Biochemist: The target is a ketosteroid isomerase-like protein from Lewinellaceae: MIRPFVFLFTSLVTMPGVAQQFTGDQADIEAIRRAATAFSEAYVNADYERMANAYTENGHILPGGSPIVTGREAIVKRWRLPEGVKILEHATESVELKVLDDYAYDLGYYRGRTRRPDGSEAEWGGKYVIVWRKLDGEWLMHVDMWNSGE

The starting nanobody, numbered sequentially along its chain, is: QVQLQESGGGLVQAGGSLRLSCTASGRLESINAMGWFRQAPGKDREFVAAISRSGDFTDNAGSVKGRFTISRDNAKNTVYLQMNSLKPEDTAVYYCAAGIEFLGRTDAHVLYWGQGTQVTVSS

The two are predicted to dock like this:
């Protein structure tokens, strides 16, 4: 007996002007995108412990105008916001994400919005490249480099 | 929590020079870049120059390249803008700026502004 079954199609909508290349195991791709979303949520909530734990123990960030910052303790120090500053919005959009076993590279655009201490707001954005590693079943950022502008 | 105090503005004849200073005070551990923006009457505020916390990286707007030099004295938490060969189009209010990211060509990474100092270049 063969019964028809309903496939849940969640990706039938294509957005004009959005070109994405996702390659590799689908479960891994989805896990990486969930990890990226979780990092953005942590940043908006100023949850620095979750932000630091989004990186591998010896992970690296490469801020503009700065030496490479290595390790979770140094990374969280770099991400701490001054008093009166809040990230109101943060998101990433992968343009190319390729999973190769327990590594992935991910490049795309980021955007965000900041409330300054004087109450004014600024929108910002740029591009990034992230090397992800799968460690103990979790996808973590191992190298995170960005620069502002498009 | 961070205050920026500019000084050194004024009236100068075309071809002259001025040196602006900006001293930062307060909780500076998150400040990774400082710089200068300017706003002429009726125009948007525009980038002039930026310098990293270490002083190793600088950037200048094309319109001031070769004429303006940004530098810093980390012991005094002070950033300088040496302005040479001034032109009437350099007339503006000059604002010190500080942020958590290098300031690039946009004010999007600026967290703190000074009150501004007037530079007027007469012909």
């Amino acid at each position: 007996m063969i019964r028809p079954f309903v496939f849940l199609f969640t990706s039938l909508v294509t957005m004009p002007g959005v070109a994405q290349q996702f390659t590799g195991d689908q479960a891994d791709i989805e896990a990486i995108r969930r990890a990226a979303t979780a990092f953005s949520e942590a940043y908006v909530n100023a949850d620095y412990e979750r932000m630091a734990n989004a990186y591998t123990e010896n992970g690296h960030i490469l801020p503009g105008g700065s030496p490479i910052v290595t390790g979770r303790e140094a990374i969280v120090k770099r991400w701490r916001l001054p008093e009166g500053v809040k990230i109101l919005e943060h998101a990433t959009e992968s343009v190319e994400l390729k999973v190769l076993d327990d590594y992935a590279y991910d490049l795309g655009y980021y955007r965000g919005r900041t409330r300054r201490p004087d109450g004014s707001e600024a929108e910002w954005g740029g591009k990034y490249v992230i090397v992800w590693r799968k460690l103990d079943g979790e996808w973590l950022m191992h190298v995170d480099m960005w620069n502002s502008g498009e | 929590q961070v205050q920026l105090q500019e000084s050194g503005g004024g009236l100068v004849q075309a071809g002259g020079s001025l040196r602006l200073s900006c001293t930062a005070s307060g909780r500076l551990e998150s400040i990774n870049a400082m710089g200068w923006f300017r706003q002429a009457p009726g125009k948007d505020r525009e980038f002039v120059a930026a310098i990293s916390r270490s002083g190793d990286f600088t950037d200048n707007a094309g319109s001031v390249k070769g004429r303006f030099t940004i530098s810093r004295d980390n012991a005094k938490n002070t950033v300088y803008l040496q302005m040479n060969s001034l032109k009437p189009e350099d007339t503006a209010v000059y604002y010190c700026a500080a942020g958590i990211e290098f300031l690039g060509r946009t004010d999007a990474h600026v967290l703190y502004w000074g009150q501004g100092t007037q530079v007027t270049v007469s012909s």

Structural biologist: All the structures and binding outcomes here are computed predictions, not measurements.

Biochemist: The first mutant is F57→Y, in the binder's CDR2. What happens?

Structural biologist: The calculation has no preference, so the starting design remains the running best. Either ring rests against the target's loop at G65, and the added hydroxyl finds no steady partner.

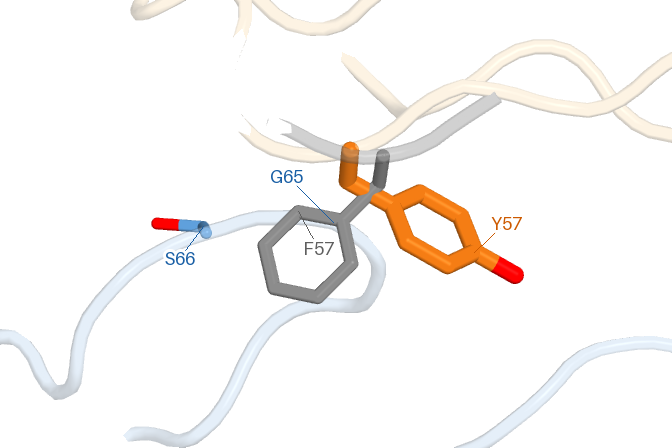
F57→Y beside target G65 and S66, with the old side chain gray, the new one orange and target residues blue. In every panel, a dashed line is a polar contact in that particular model; the text goes by what most predictions agree on, which may be fewer bonds.

Biochemist: What about I100→Q, in CDR3?

Structural biologist: It is favored by the calculation and becomes the running best. Isoleucine lies against target P82, whereas glutamine hydrogen-bonds to the backbone of target R78 and R80. Where a helix gives way to a loop, backbone groups are often left exposed, which probably suits an amide better than a hydrocarbon.

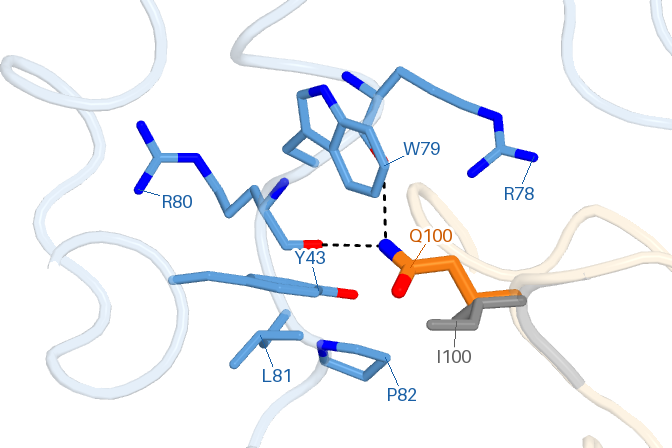
I100→Q with target Y43 and the stretch from R78 to P82.

Biochemist: And Q100→R at the same position?

Structural biologist: The prediction is about level, so glutamine stays. Arginine trades the backbone bonds for a hydrogen bond to target Y43 and packing against L81 and P82. Elsewhere, binder S30 and E101 lose their hydrogen bonds to target R80 and W146. The gains and losses may cancel, and both long, polar side chains seem to suit this spot.

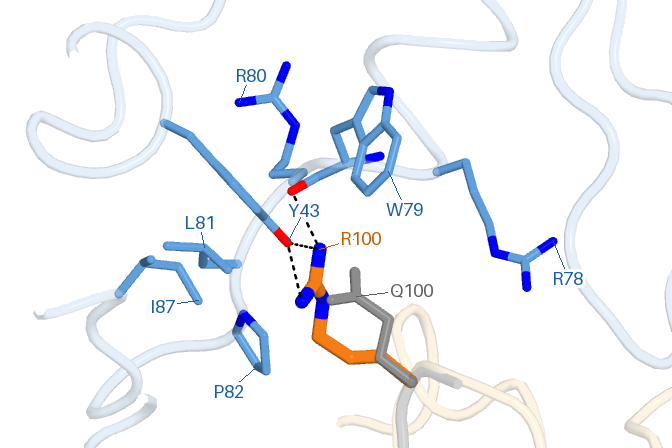
Q100→R with target Y43, R78 to P82, and I87.

Biochemist: How does T106→S fare, further along CDR3?

Structural biologist: It is neither favored nor disfavored, and is not kept. Threonine has no lasting contact with the target, and serine only grazes target E150. Binder N32 also slips off target R78, at no evident cost.

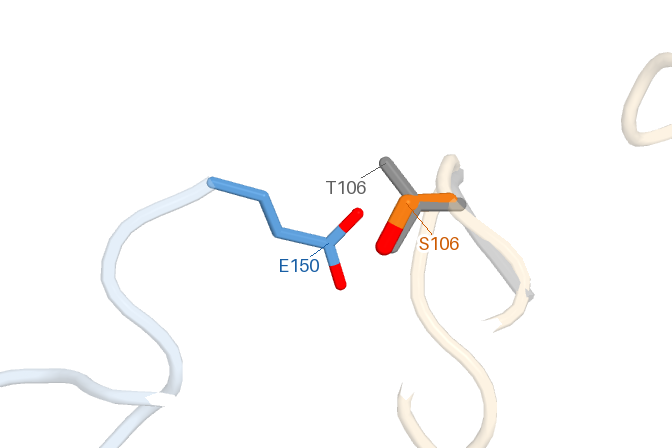
T106→S near target E150.

Biochemist: What does S30→A do in CDR1?

Structural biologist: The calculation sees little difference, and serine stays. Alanine keeps the contact with target P82 but lacks the hydroxyl that bonds to the backbone of R80. That bond appears to be dispensable.

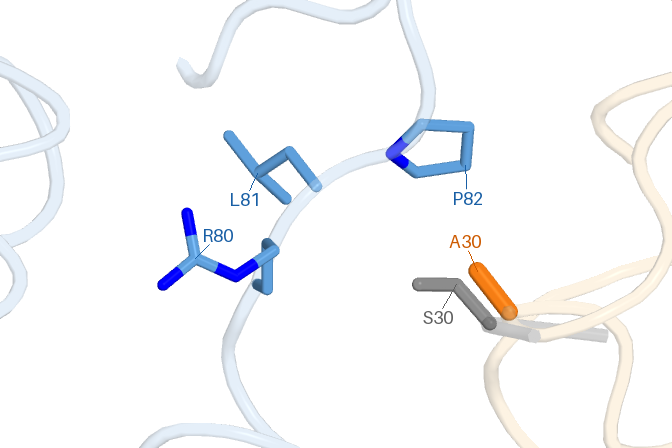
S30→A beside target R80, L81 and P82.

Biochemist: Back in CDR3, what about E101→A?

Structural biologist: That mutant is disfavored by the calculation, so we keep glutamate. It forms a salt bridge with target R78, and both hydrogen-bonds to and lies against target W146. Alanine is short and uncharged and holds on to neither residue, which likely explains the decline.

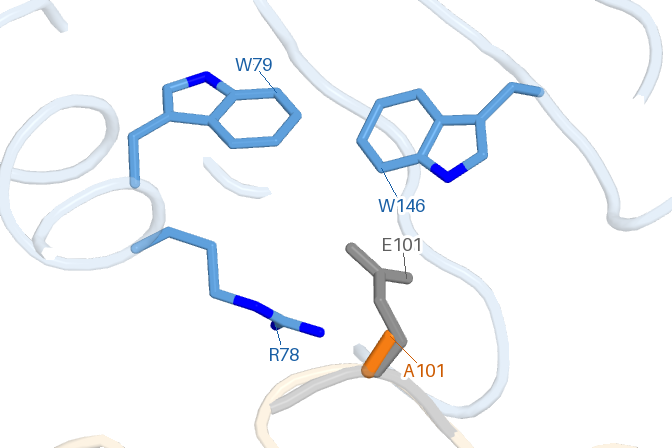
E101→A with target R78, W79 and W146.

Biochemist: How about A108→I, in the same loop?

Structural biologist: The calculation strongly disfavors it, and alanine stays. The methyl group sits in light contact with target R116, A122, E123 and W124. Isoleucine settles against W124, and binder Q100 gains contact with target P82, but binder D107 loses its salt bridge to R116. My inference is that the bulky, branched side chain disturbs how the loop fits against these strands.

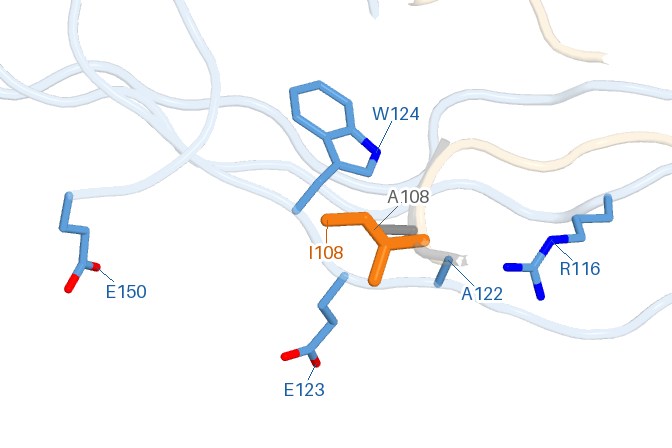
A108→I among target R116, A122, E123, W124 and E150.

Biochemist: And Y112→S, at the end of CDR3?

Structural biologist: It is heavily disfavored and is discarded. Tyrosine lies against target P117, a pairing that suits the flat face of an aromatic ring. With serine, the model cannot place the binder reliably, so there are no new contacts to describe. The ring may be an anchor for the whole loop.

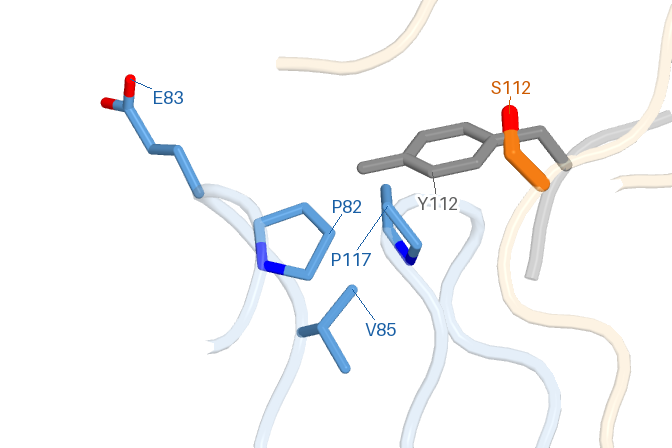
Y112→S with target P82, E83, V85 and P117.

Biochemist: What comes of N32→Y + S54→D, in CDR1 and CDR2?

Structural biologist: This pair is favored by the calculation, and both changes enter the running best. Tyrosine lies against target R78, as asparagine does, but offers it a broader surface. Serine 54 has no stable contact, while aspartate just brushes target P67. Meanwhile the backbone of binder R105 gains a hydrogen bond to target E150, and binder E101 loses its salt bridge to R78. Since the changes come together, neither can take the credit alone.

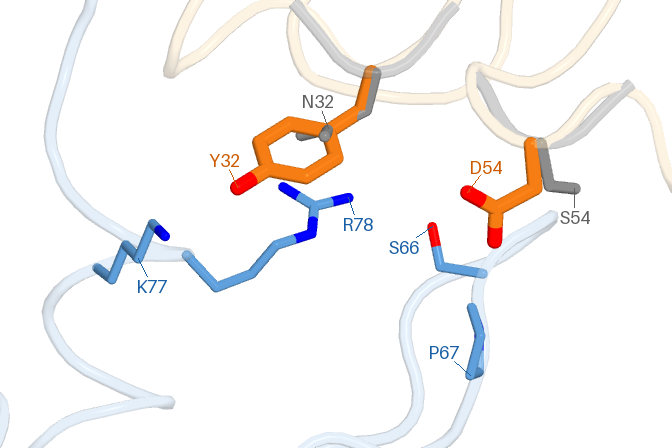
N32→Y + S54→D with target S66, P67, K77 and R78.

Biochemist: What about R105→T + D107→E, both in CDR3?

Structural biologist: The calculation is indifferent, so neither is carried forward. Threonine 105 loses the backbone bond to target E150. Glutamate 107 keeps aspartate's backbone hydrogen bond to target R116, but not its salt bridge. That bridge thus looks expendable, and its loss alone probably does not account for the A108→I result.

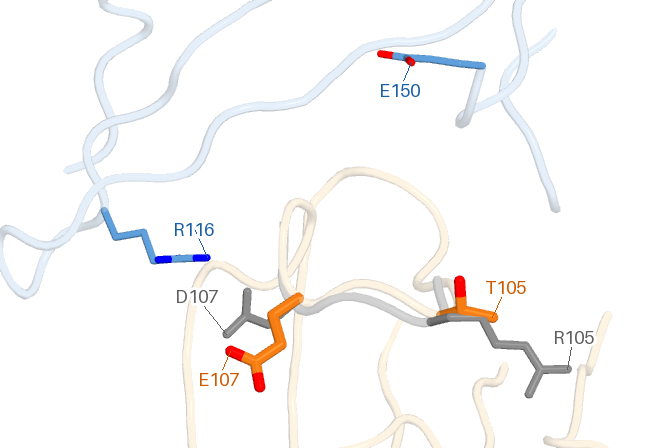
R105→T + D107→E near target R116 and E150.

Biochemist: How does S30→A behave on the current running best?

Structural biologist: Again it comes out about even, and serine is retained. The hydrogen bond to the backbone of target R80 disappears while the contact with P82 persists. In both backgrounds, a small side chain without a hydroxyl seems sufficient.

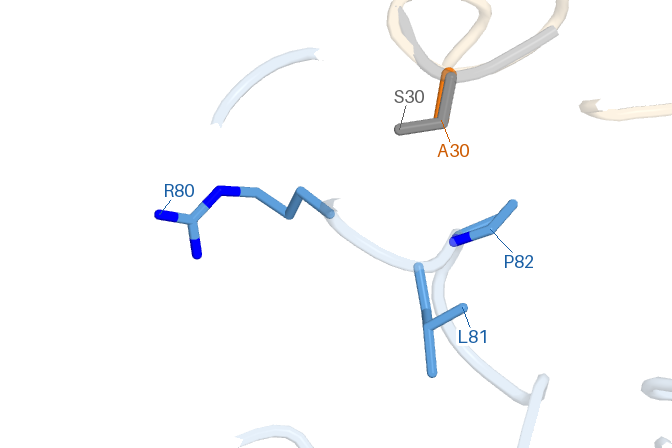
S30→A next to target R80, L81 and P82.

Biochemist: What happens with L111→W + Y112→N, neighbors in CDR3?

Structural biologist: The mutant is strongly disfavored, and both changes are dropped. In the running best, leucine fits against the nonpolar target residues P82 and V85, while tyrosine contacts P82 and P117 and hydrogen-bonds to the backbone of E83. The mutant yields no trustworthy binding arrangement. Tryptophan might be too large, but losing the tyrosine could explain everything, as Y112→S suggests.

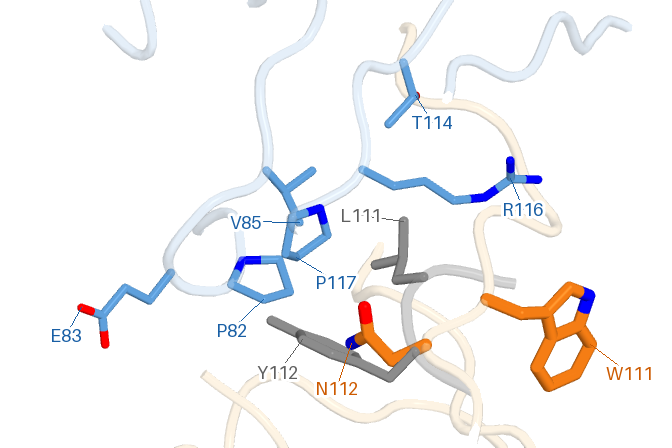
L111→W + Y112→N laid onto the earlier design's pose, with target P82, E83, V85, T114, R116 and P117.

Biochemist: And R105→T + Y112→D?

Structural biologist: The calculation disfavors this by a wide margin, leaving the running best as it is. The predicted placement is too uncertain to show what replaces binder R105's backbone bond to target E150, or the tyrosine's contacts. Position 112 is the likelier cause, because R105→T is tolerated alongside D107→E. Like serine and asparagine, aspartate has no ring to set against the prolines, and it would also bring a negative charge near target E83.

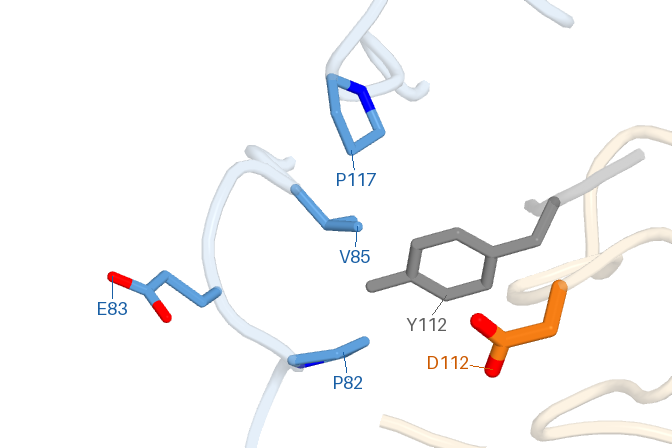
Y112→D with target P82, E83, V85 and P117.

Biochemist: What about R27→N + R105→Y, in CDR1 and CDR3?

Structural biologist: Neither version is preferred, so both arginines stay. Asparagine 27 gives up a glancing contact with target E83, and tyrosine 105 only skims target E150 instead of bonding through its backbone. Binder S52 gains packing on target G65. Binder Y112 loses its contacts with target P82 and E83, which hints that its remaining contact with P117 matters more.

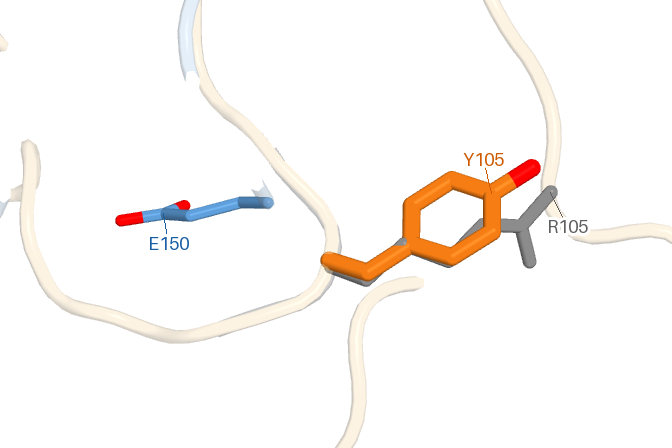
R105→Y near target E150.

Biochemist: How does F102→L fare, in CDR3?

Structural biologist: The calculation favors it, making it the new running best. Phenylalanine hardly reaches target G64, whereas leucine nestles against both G64 and G65. CDR2 engages more closely too: binder S52 contacts G65 and hydrogen-bonds to its backbone, and binder D54 rests on target P67. Glycines have no side chains, so the smaller, more flexible leucine may let the binder sit closer to this loop's backbone.

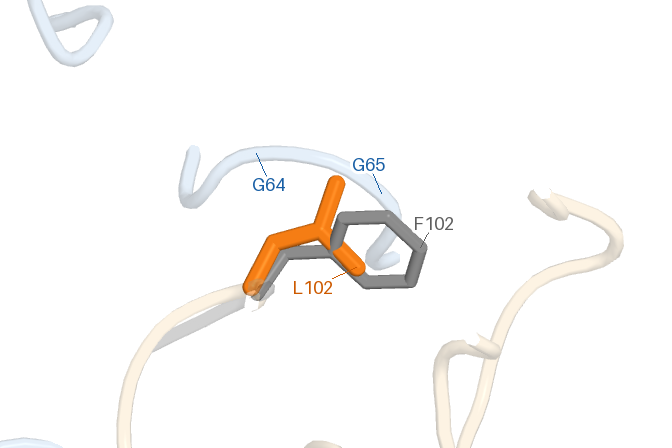
F102→L against target G64 and G65.

Biochemist: Which design is best overall?

Structural biologist: The one carrying N32→Y + S54→D + I100→Q + F102→L. The calculation favors it greatly over the start and predicts its interface with confidence. Its sequence is: QVQLQESGGGLVQAGGSLRLSCTASGRLESIYAMGWFRQAPGKDREFVAAISRDGDFTDNAGSVKGRFTISRDNAKNTVYLQMNSLKPEDTAVYYCAAGQELLGRTDAHVLYWGQGTQVTVSS

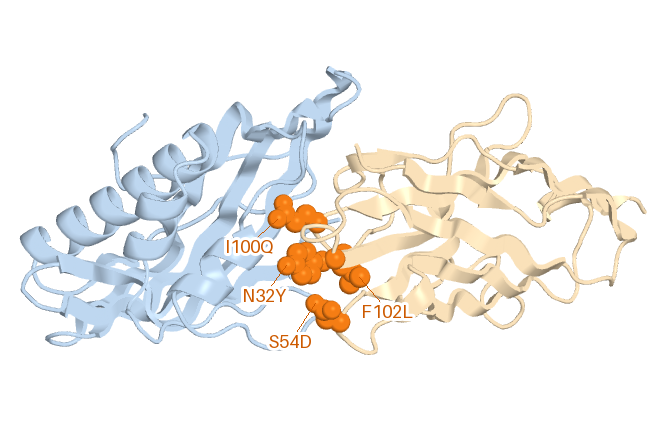
The whole final complex, with the target pale blue, the binder pale orange and the side chains that differ from the start as orange spheres.

Biochemist: So what does this target want from a binder?

Structural biologist: The predictions favor an interface carried mainly by CDR3. They point to a long, polar side chain at binder position 100, such as glutamine for the backbone of target R78 and R80, and to glutamate at 101 against target W146. At 102 they prefer leucine to phenylalanine beside target G64 and G65. They also favor keeping alanine at 108 and tyrosine at 112, against target P117.

Binder Y32 and D54, on target R78 and P67, are favored as a pair. Other modelled contacts look worth preserving, though their individual value is unknown: binder L111 on target P82 and V85, H109 on W124 and S148, and the backbones of D107 and V110 on R116. Binder positions 27, 30, 57, 105, 106 and 107 tolerate the changes tried. What the predictions advise against is trimming E101 to alanine, adding branched bulk at 108 and, above all, replacing the ring at 112 with a small polar or acidic side chain.